The target is a PqqD family protein from a Deltaproteobacteria bacterium.

Target sequence: MDPTLMNRLKDIAVSESGFLFDPYSGSTFNTNDTGRLILQLLKEGKDIETIQSEIRNFFTITEEDIRSDIYEFINLLKEAELLPKSFLF

Starting nanobody, numbered sequentially along the chain: QVKLEESGGGLVQAGGSLRLSCAASERNLIGYTIAWFRQAPGAEREFVAVIKWYSGRTYYADSVKGRFTISRDNAKVTVYLQMNNLKREDTAVYFCAVIDSVLTFRAPEDYDYWGQGTQVTVSS

Every structure and every effect on binding described here is a computer prediction, not a measurement.

## Mutant 1

What happens when three mutations enter the binder's CDR3 loop together: serine 101 to threonine, leucine 103 to tyrosine and phenylalanine 105 to tyrosine?

The modelled interface deteriorates sharply, and no reliable binding pose emerges. In the parent, here the starting design, Ser101 hydrogen-bonds to target Thr34, while Leu103 and Phe105 lie against a hydrophobic patch that includes target Phe59 and Ile61. Tyrosines may be too bulky or polar there, though no single mutation can be blamed.

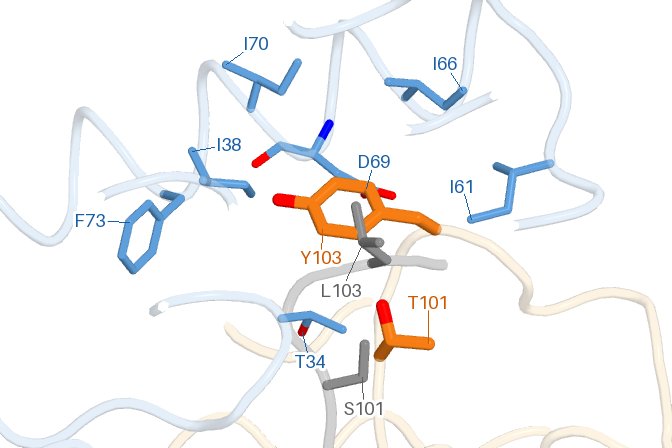
Leucine 103 to tyrosine and serine 101 to threonine on the parent's pose near target Thr34, Ile61 and Asp69, with old side chains gray, new ones orange and target residues blue. In every panel, a dashed line is a polar contact in that particular model; the discussion ignores those that don't recur across predictions.

## Mutant 2

How does the binder fare with glycine 31 to leucine, valine 102 to phenylalanine and phenylalanine 105 to threonine?

Predicted binding is about the same, so the parent stays. Leu31, in CDR1, trades a backbone hydrogen bond to target Asn32 for packing against Phe29, Thr31, Asn32 and Phe73. Phe102 reaches further than valine, to target Ile38 and Asp69, but Thr105 gives up Phe59 and Ile61 and only grazes Thr60. Gains and losses may cancel.

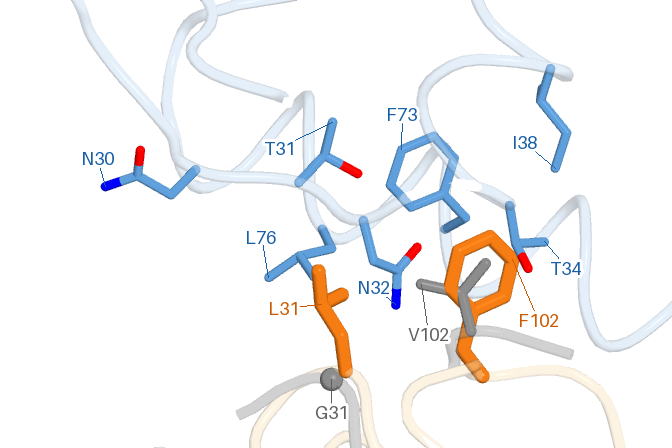
Valine 102 to phenylalanine and glycine 31 to leucine, near target Thr31, Ile38 and Phe73.

## Mutant 3

What does glycine 31 to leucine do alone?

It is expected to help, and this mutant becomes the parent. In place of glycine's backbone hydrogen bond, leucine settles against target Phe29, Thr31 and Leu76. Binder Val102 also gains contact with Ile38, while Lys52 loses its salt bridge to Asp69. Covering hydrophobic surface that glycine cannot reach probably outweighs the lost polar contacts.

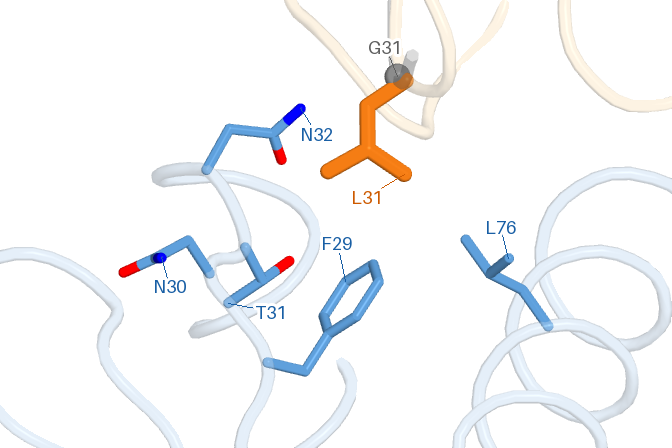
Glycine 31 to leucine, near target Phe29, Thr31 and Leu76.

## Mutant 4

What is the effect of threonine 104 to aspartate in CDR3?

This is expected to hurt badly, and the model cannot place the binder with confidence. Thr104 hydrogen-bonds to target Asp69 through both backbone and side chain. Aspartate removes the hydroxyl donor and brings a negative charge toward another, so repulsion is a likely cause.

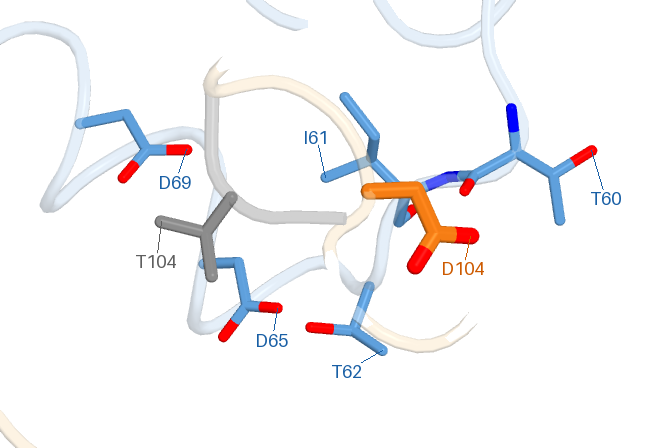
Threonine 104 to aspartate on the parent's pose, near target Asp65 and Asp69.

## Mutant 5

What follows from aspartate 110 to glutamate, further along CDR3?

The modelled interface is essentially as good as before, and the mutation is not kept. Neither side chain makes lasting contact with the target, which may be why the extra length matters little here. Binder Leu103 loses contact with target Ile61 at no evident cost.

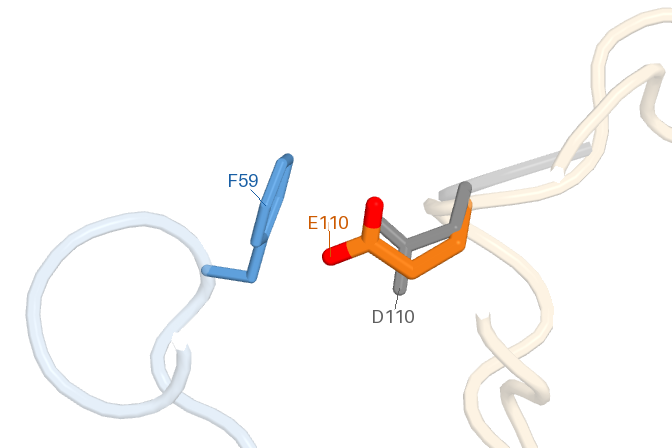
Aspartate 110 to glutamate, with target Phe59.

## Mutant 6

What comes of combining leucine 31 to tyrosine, valine 102 to arginine and threonine 104 to histidine?

Predicted binding falls steeply, with no dependable pose. The parent's Leu31 covers target Phe29 and Leu76, Val102 fits against Gly35, Ile38 and Phe73, and Thr104 bonds to Asp69. Each replacement is larger, and arginine brings charge to a mostly nonpolar site. Any of them could be responsible.

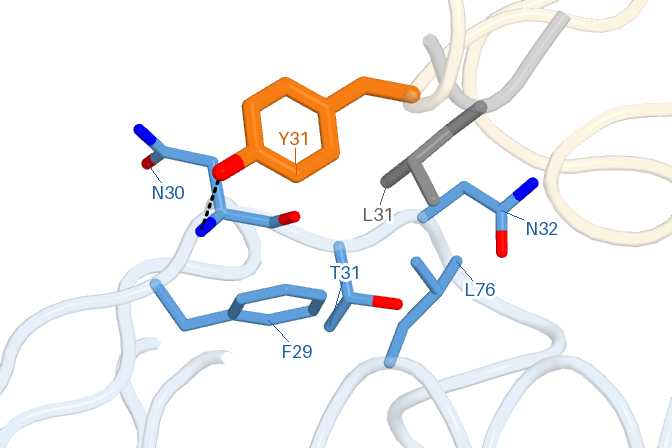
Leucine 31 to tyrosine, near target Phe29, Thr31 and Leu76.

## Mutant 7

How do leucine 31 to serine, serine 101 to leucine and valine 102 to arginine affect the design?

Together they are expected to hurt greatly, and the binder shifts on the target. Ser31 only brushes target Leu76 and Glu79, while Leu101 abandons the hydrogen bond to Thr34 and moves onto Phe29, Leu76 and Leu77. Arg102 leaves valine's site for target Asn30, Thr31 and Asn32. The new contacts apparently cannot make up for the original fit.

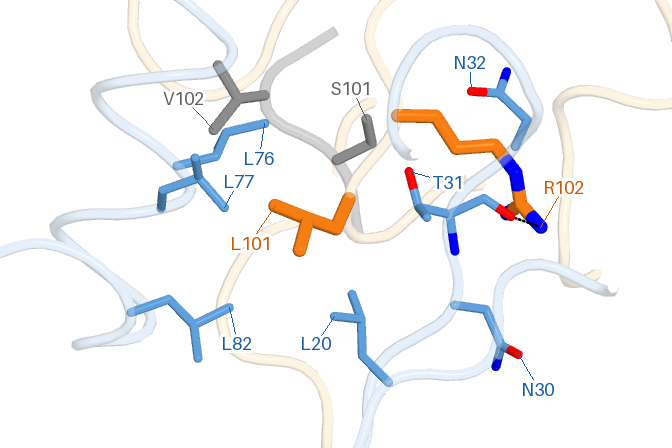
Valine 102 to arginine and serine 101 to leucine in superimposed binders, near target Thr31, Asn32 and Leu76.

## Mutant 8

What happens with leucine 103 to threonine?

The modelled interface deteriorates severely, leaving the binder's placement uncertain. Leu103 nestles among target Thr34, Ile55, Phe59 and Ile61. Threonine is shorter and more polar, so it probably leaves this hydrophobic pocket underfilled.

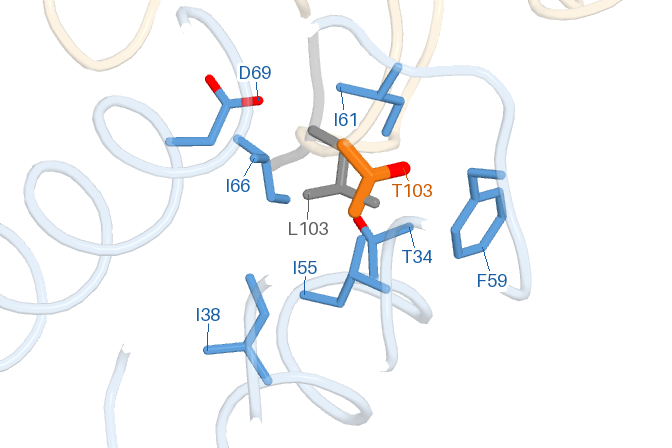
Leucine 103 to threonine on the parent's pose, near target Ile55, Phe59 and Ile61.

## Mutant 9

And what of phenylalanine 105 to threonine by itself?

Little changes in predicted binding, and the parent is retained. The ring's contact with target Phe59 gives way to packing on Ile61 and a hydrogen bond to the Thr62 backbone. Binder Tyr59 and Thr104 gain hydrogen bonds to target Asp65 and Glu64, while Ser101 loses its bond to Thr34. The loop seems able to adjust to a small polar residue here.

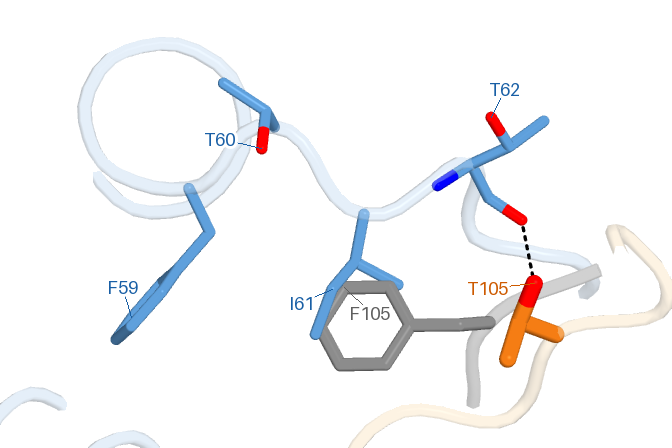
Phenylalanine 105 to threonine, near target Phe59, Ile61 and Thr62.

## Mutant 10

What does leucine 103 to glycine do?

A large loss of binding is predicted, and no convincing pose is found. Glycine has no side chain to offer target Ile55, Phe59 and Ile61, and it may also loosen the loop. As with threonine, the result suggests that this pocket needs filling.

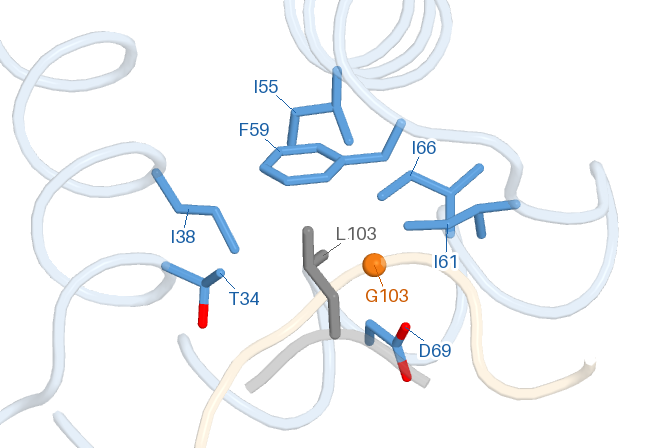
Leucine 103 to glycine on the parent's pose, near target Ile55, Phe59 and Ile61.

## Mutant 11

In CDR2, what is the effect of tyrosine 54 to leucine, arginine 57 to lysine and tyrosine 59 to glutamate?

The set is expected to hurt heavily, and the complex cannot be modelled reliably. Binder Tyr54 rests on target Leu76 and hydrogen-bonds to Glu79, a bond leucine's side chain cannot make. Arg57 forms salt bridges with Asp69 and Glu72, which lysine might not reproduce. Binder Tyr59 lightly touches target Asp65, which could repel a glutamate. Their separate shares are unknown.

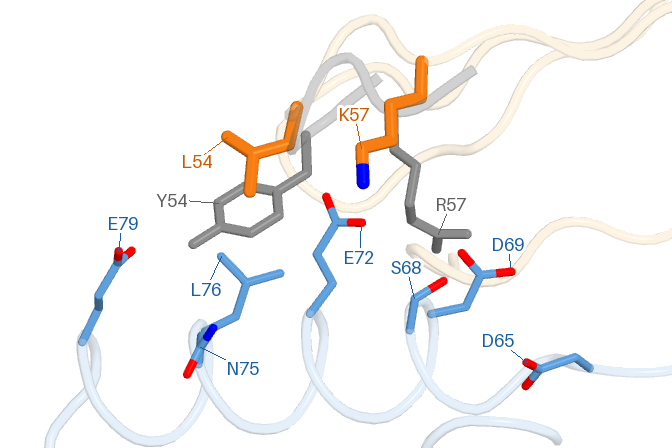
Tyrosine 54 to leucine and arginine 57 to lysine, near target Asp69, Glu72, Leu76 and Glu79.

## Mutant 12

How does the binder respond to arginine 106 to glycine?

Its modelled interface deteriorates drastically, with no trustworthy pose. Arg106, in CDR3, forms a salt bridge with target Asp65. Glycine removes that pairing and makes the backbone more flexible, and both effects may contribute.

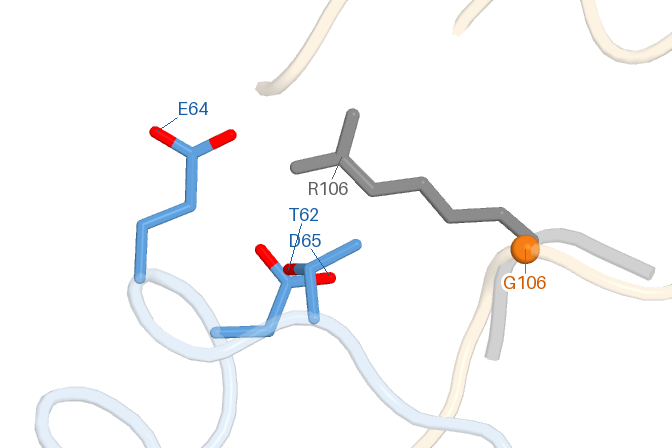
Arginine 106 to glycine on the parent's pose, near target Glu64 and Asp65.

## Mutant 13

What results from valine 102 to phenylalanine, phenylalanine 105 to threonine and alanine 107 to lysine?

The combination is expected to hurt. Phe102 spreads onto target Asp69, Thr105 leaves Phe59 and barely reaches Ile61, and Lys107 newly touches Thr60. Binder Lys52 gains salt bridges to Asp69 and Glu72, while Arg57 loses its bridge to Asp69. The contacts do not clearly explain the decline. Since Thr105 alone is neutral, suspicion falls on the other mutations or their interplay.

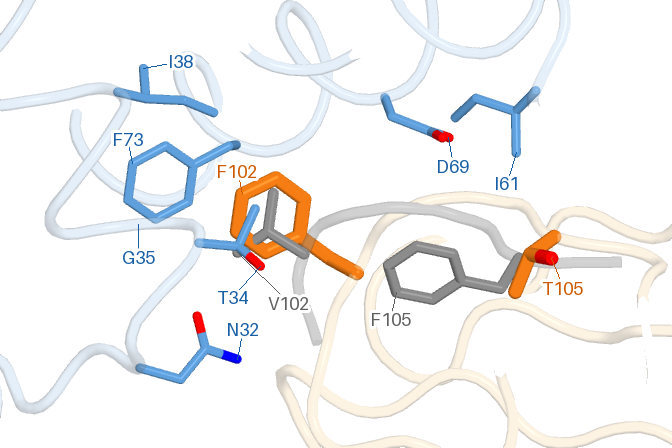
Valine 102 to phenylalanine and phenylalanine 105 to threonine, near target Ile38, Ile61 and Phe73.

## Mutant 14

What about tyrosine 59 to lysine, valine 102 to threonine and leucine 103 to tryptophan?

Predicted binding is far weaker, and the pose is unresolved. Binder Tyr59 has little contact to lose, but Val102 and Leu103 sit against hydrophobic target residues such as Phe73 and Ile55. Threonine adds a hydroxyl there and tryptophan may overfill leucine's pocket, though neither is tested alone.

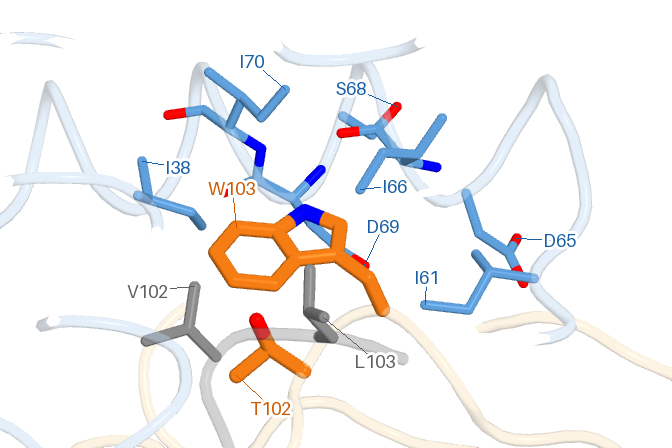
Leucine 103 to tryptophan and valine 102 to threonine on the parent's pose, near target Ile38, Ile61 and Asp69.

## Mutant 15

How does the design fare with isoleucine 30 to arginine, alanine 107 to valine and aspartate 110 to glutamate?

The modelled interface improves, and all three mutations pass into the new parent. In CDR1, Arg30 gives up isoleucine's contact with target Leu76 and only skims Asn30. Positions 107 and 110, previously without steady contacts, now engage a target loop: Val107 lies against Thr60, while Glu110 packs against Phe59 and hydrogen-bonds to the Thr60 backbone. This wider footprint may explain the gain. Glu110 alone changes little in mutant 5, so any benefit from it seems to depend on its companions.

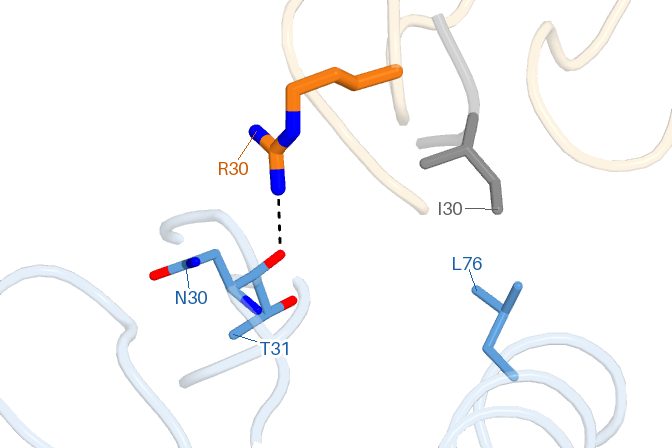
Isoleucine 30 to arginine, near target Asn30, Thr31 and Leu76.

## Mutant 16

What is the consequence of valine 102 to asparagine?

It is expected to hurt a great deal, and no credible pose remains. Val102 makes a backbone hydrogen bond to target Thr34 and fits against Thr34, Gly35 and Phe73. Asparagine could keep the backbone bond, but its amide is probably too polar for these surroundings.

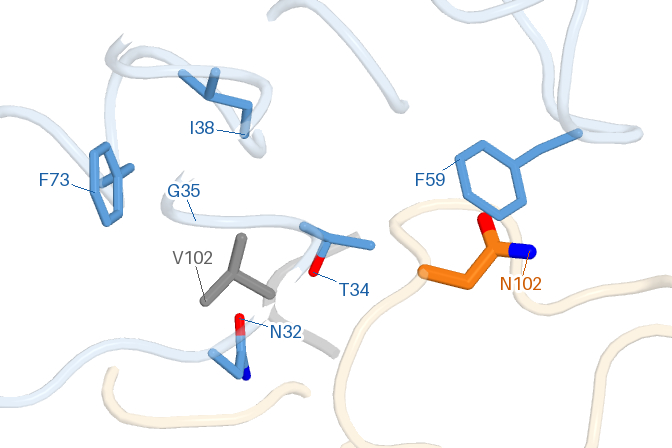
Valine 102 to asparagine on the parent's pose, near target Thr34, Gly35 and Phe73.

## Mutant 17

What do serine 55 to threonine, serine 101 to leucine and arginine 106 to leucine do together?

The modelled interface deteriorates by a wide margin, and the binder has no well-defined placement. Binder Ser55 and Ser101 hydrogen-bond to target Glu72 and Thr34 respectively, and Arg106 pairs with Asp65. Threonine keeps a hydroxyl, but the leucines cannot make those polar contacts. Losing Arg106 might suffice, as mutant 12 suggests.

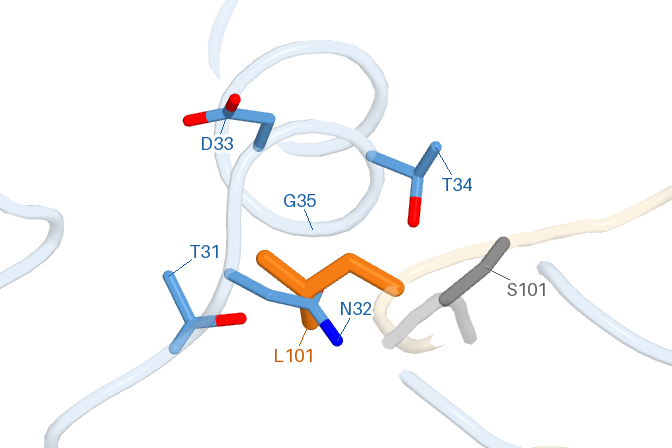
Serine 101 to leucine on the parent's pose, near target Asn32 and Thr34.

## What the target wants

The best design is mutant 15, which carries Arg30, Leu31, Val107 and Glu110. It has a confidently modelled interface and is predicted to bind far better than the starting nanobody.

Final sequence: QVKLEESGGGLVQAGGSLRLSCAASERNLRLYTIAWFRQAPGAEREFVAVIKWYSGRTYYADSVKGRFTISRDNAKVTVYLQMNNLKREDTAVYFCAVIDSVLTFRVPEEYDYWGQGTQVTVSS

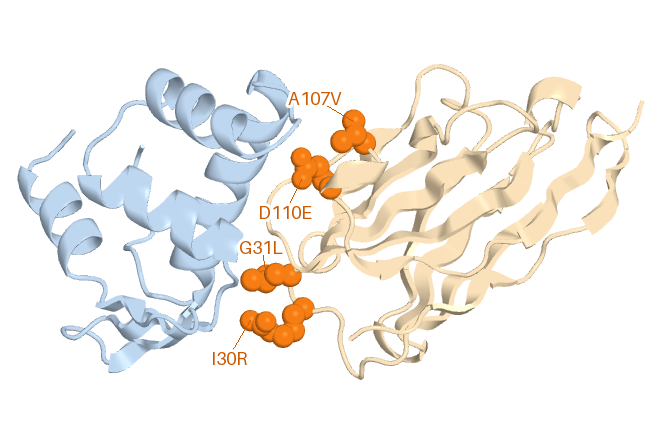
The final complex, with the target pale blue, the binder pale orange and side chains that differ from the start as orange spheres.

The predictions favor a hydrophobic center built from medium-sized aliphatic side chains: binder Val102 against target Gly35 and Phe73, and Leu103 among Ile55, Phe59 and Ile61. Leucine at binder position 31 adds useful cover over target Phe29 and Thr31. Position 105 is more forgiving, accepting phenylalanine or threonine, and Val107 and Glu110 may help by extending contact along target Phe59 and Thr60.

Around this center, the predictions favor positive charges and hydrogen-bond donors facing the target's acidic helix. Binder Arg106 with Asp65 and Thr104 with Asp69 have the clearest support. Lys52, Tyr54 and Ser55 also meet target Asp69, Glu72 or Glu79, and Asp100 and Ser101 bond to target Asn32 and Thr34, though none of these is tested alone.

The changes to avoid, on these predictions, are a polar side chain at binder position 102, a small one at 103, a negative charge at 104 and the loss of arginine at 106. Large aromatics at 103 also look unfavorable, although they appear only alongside other mutations.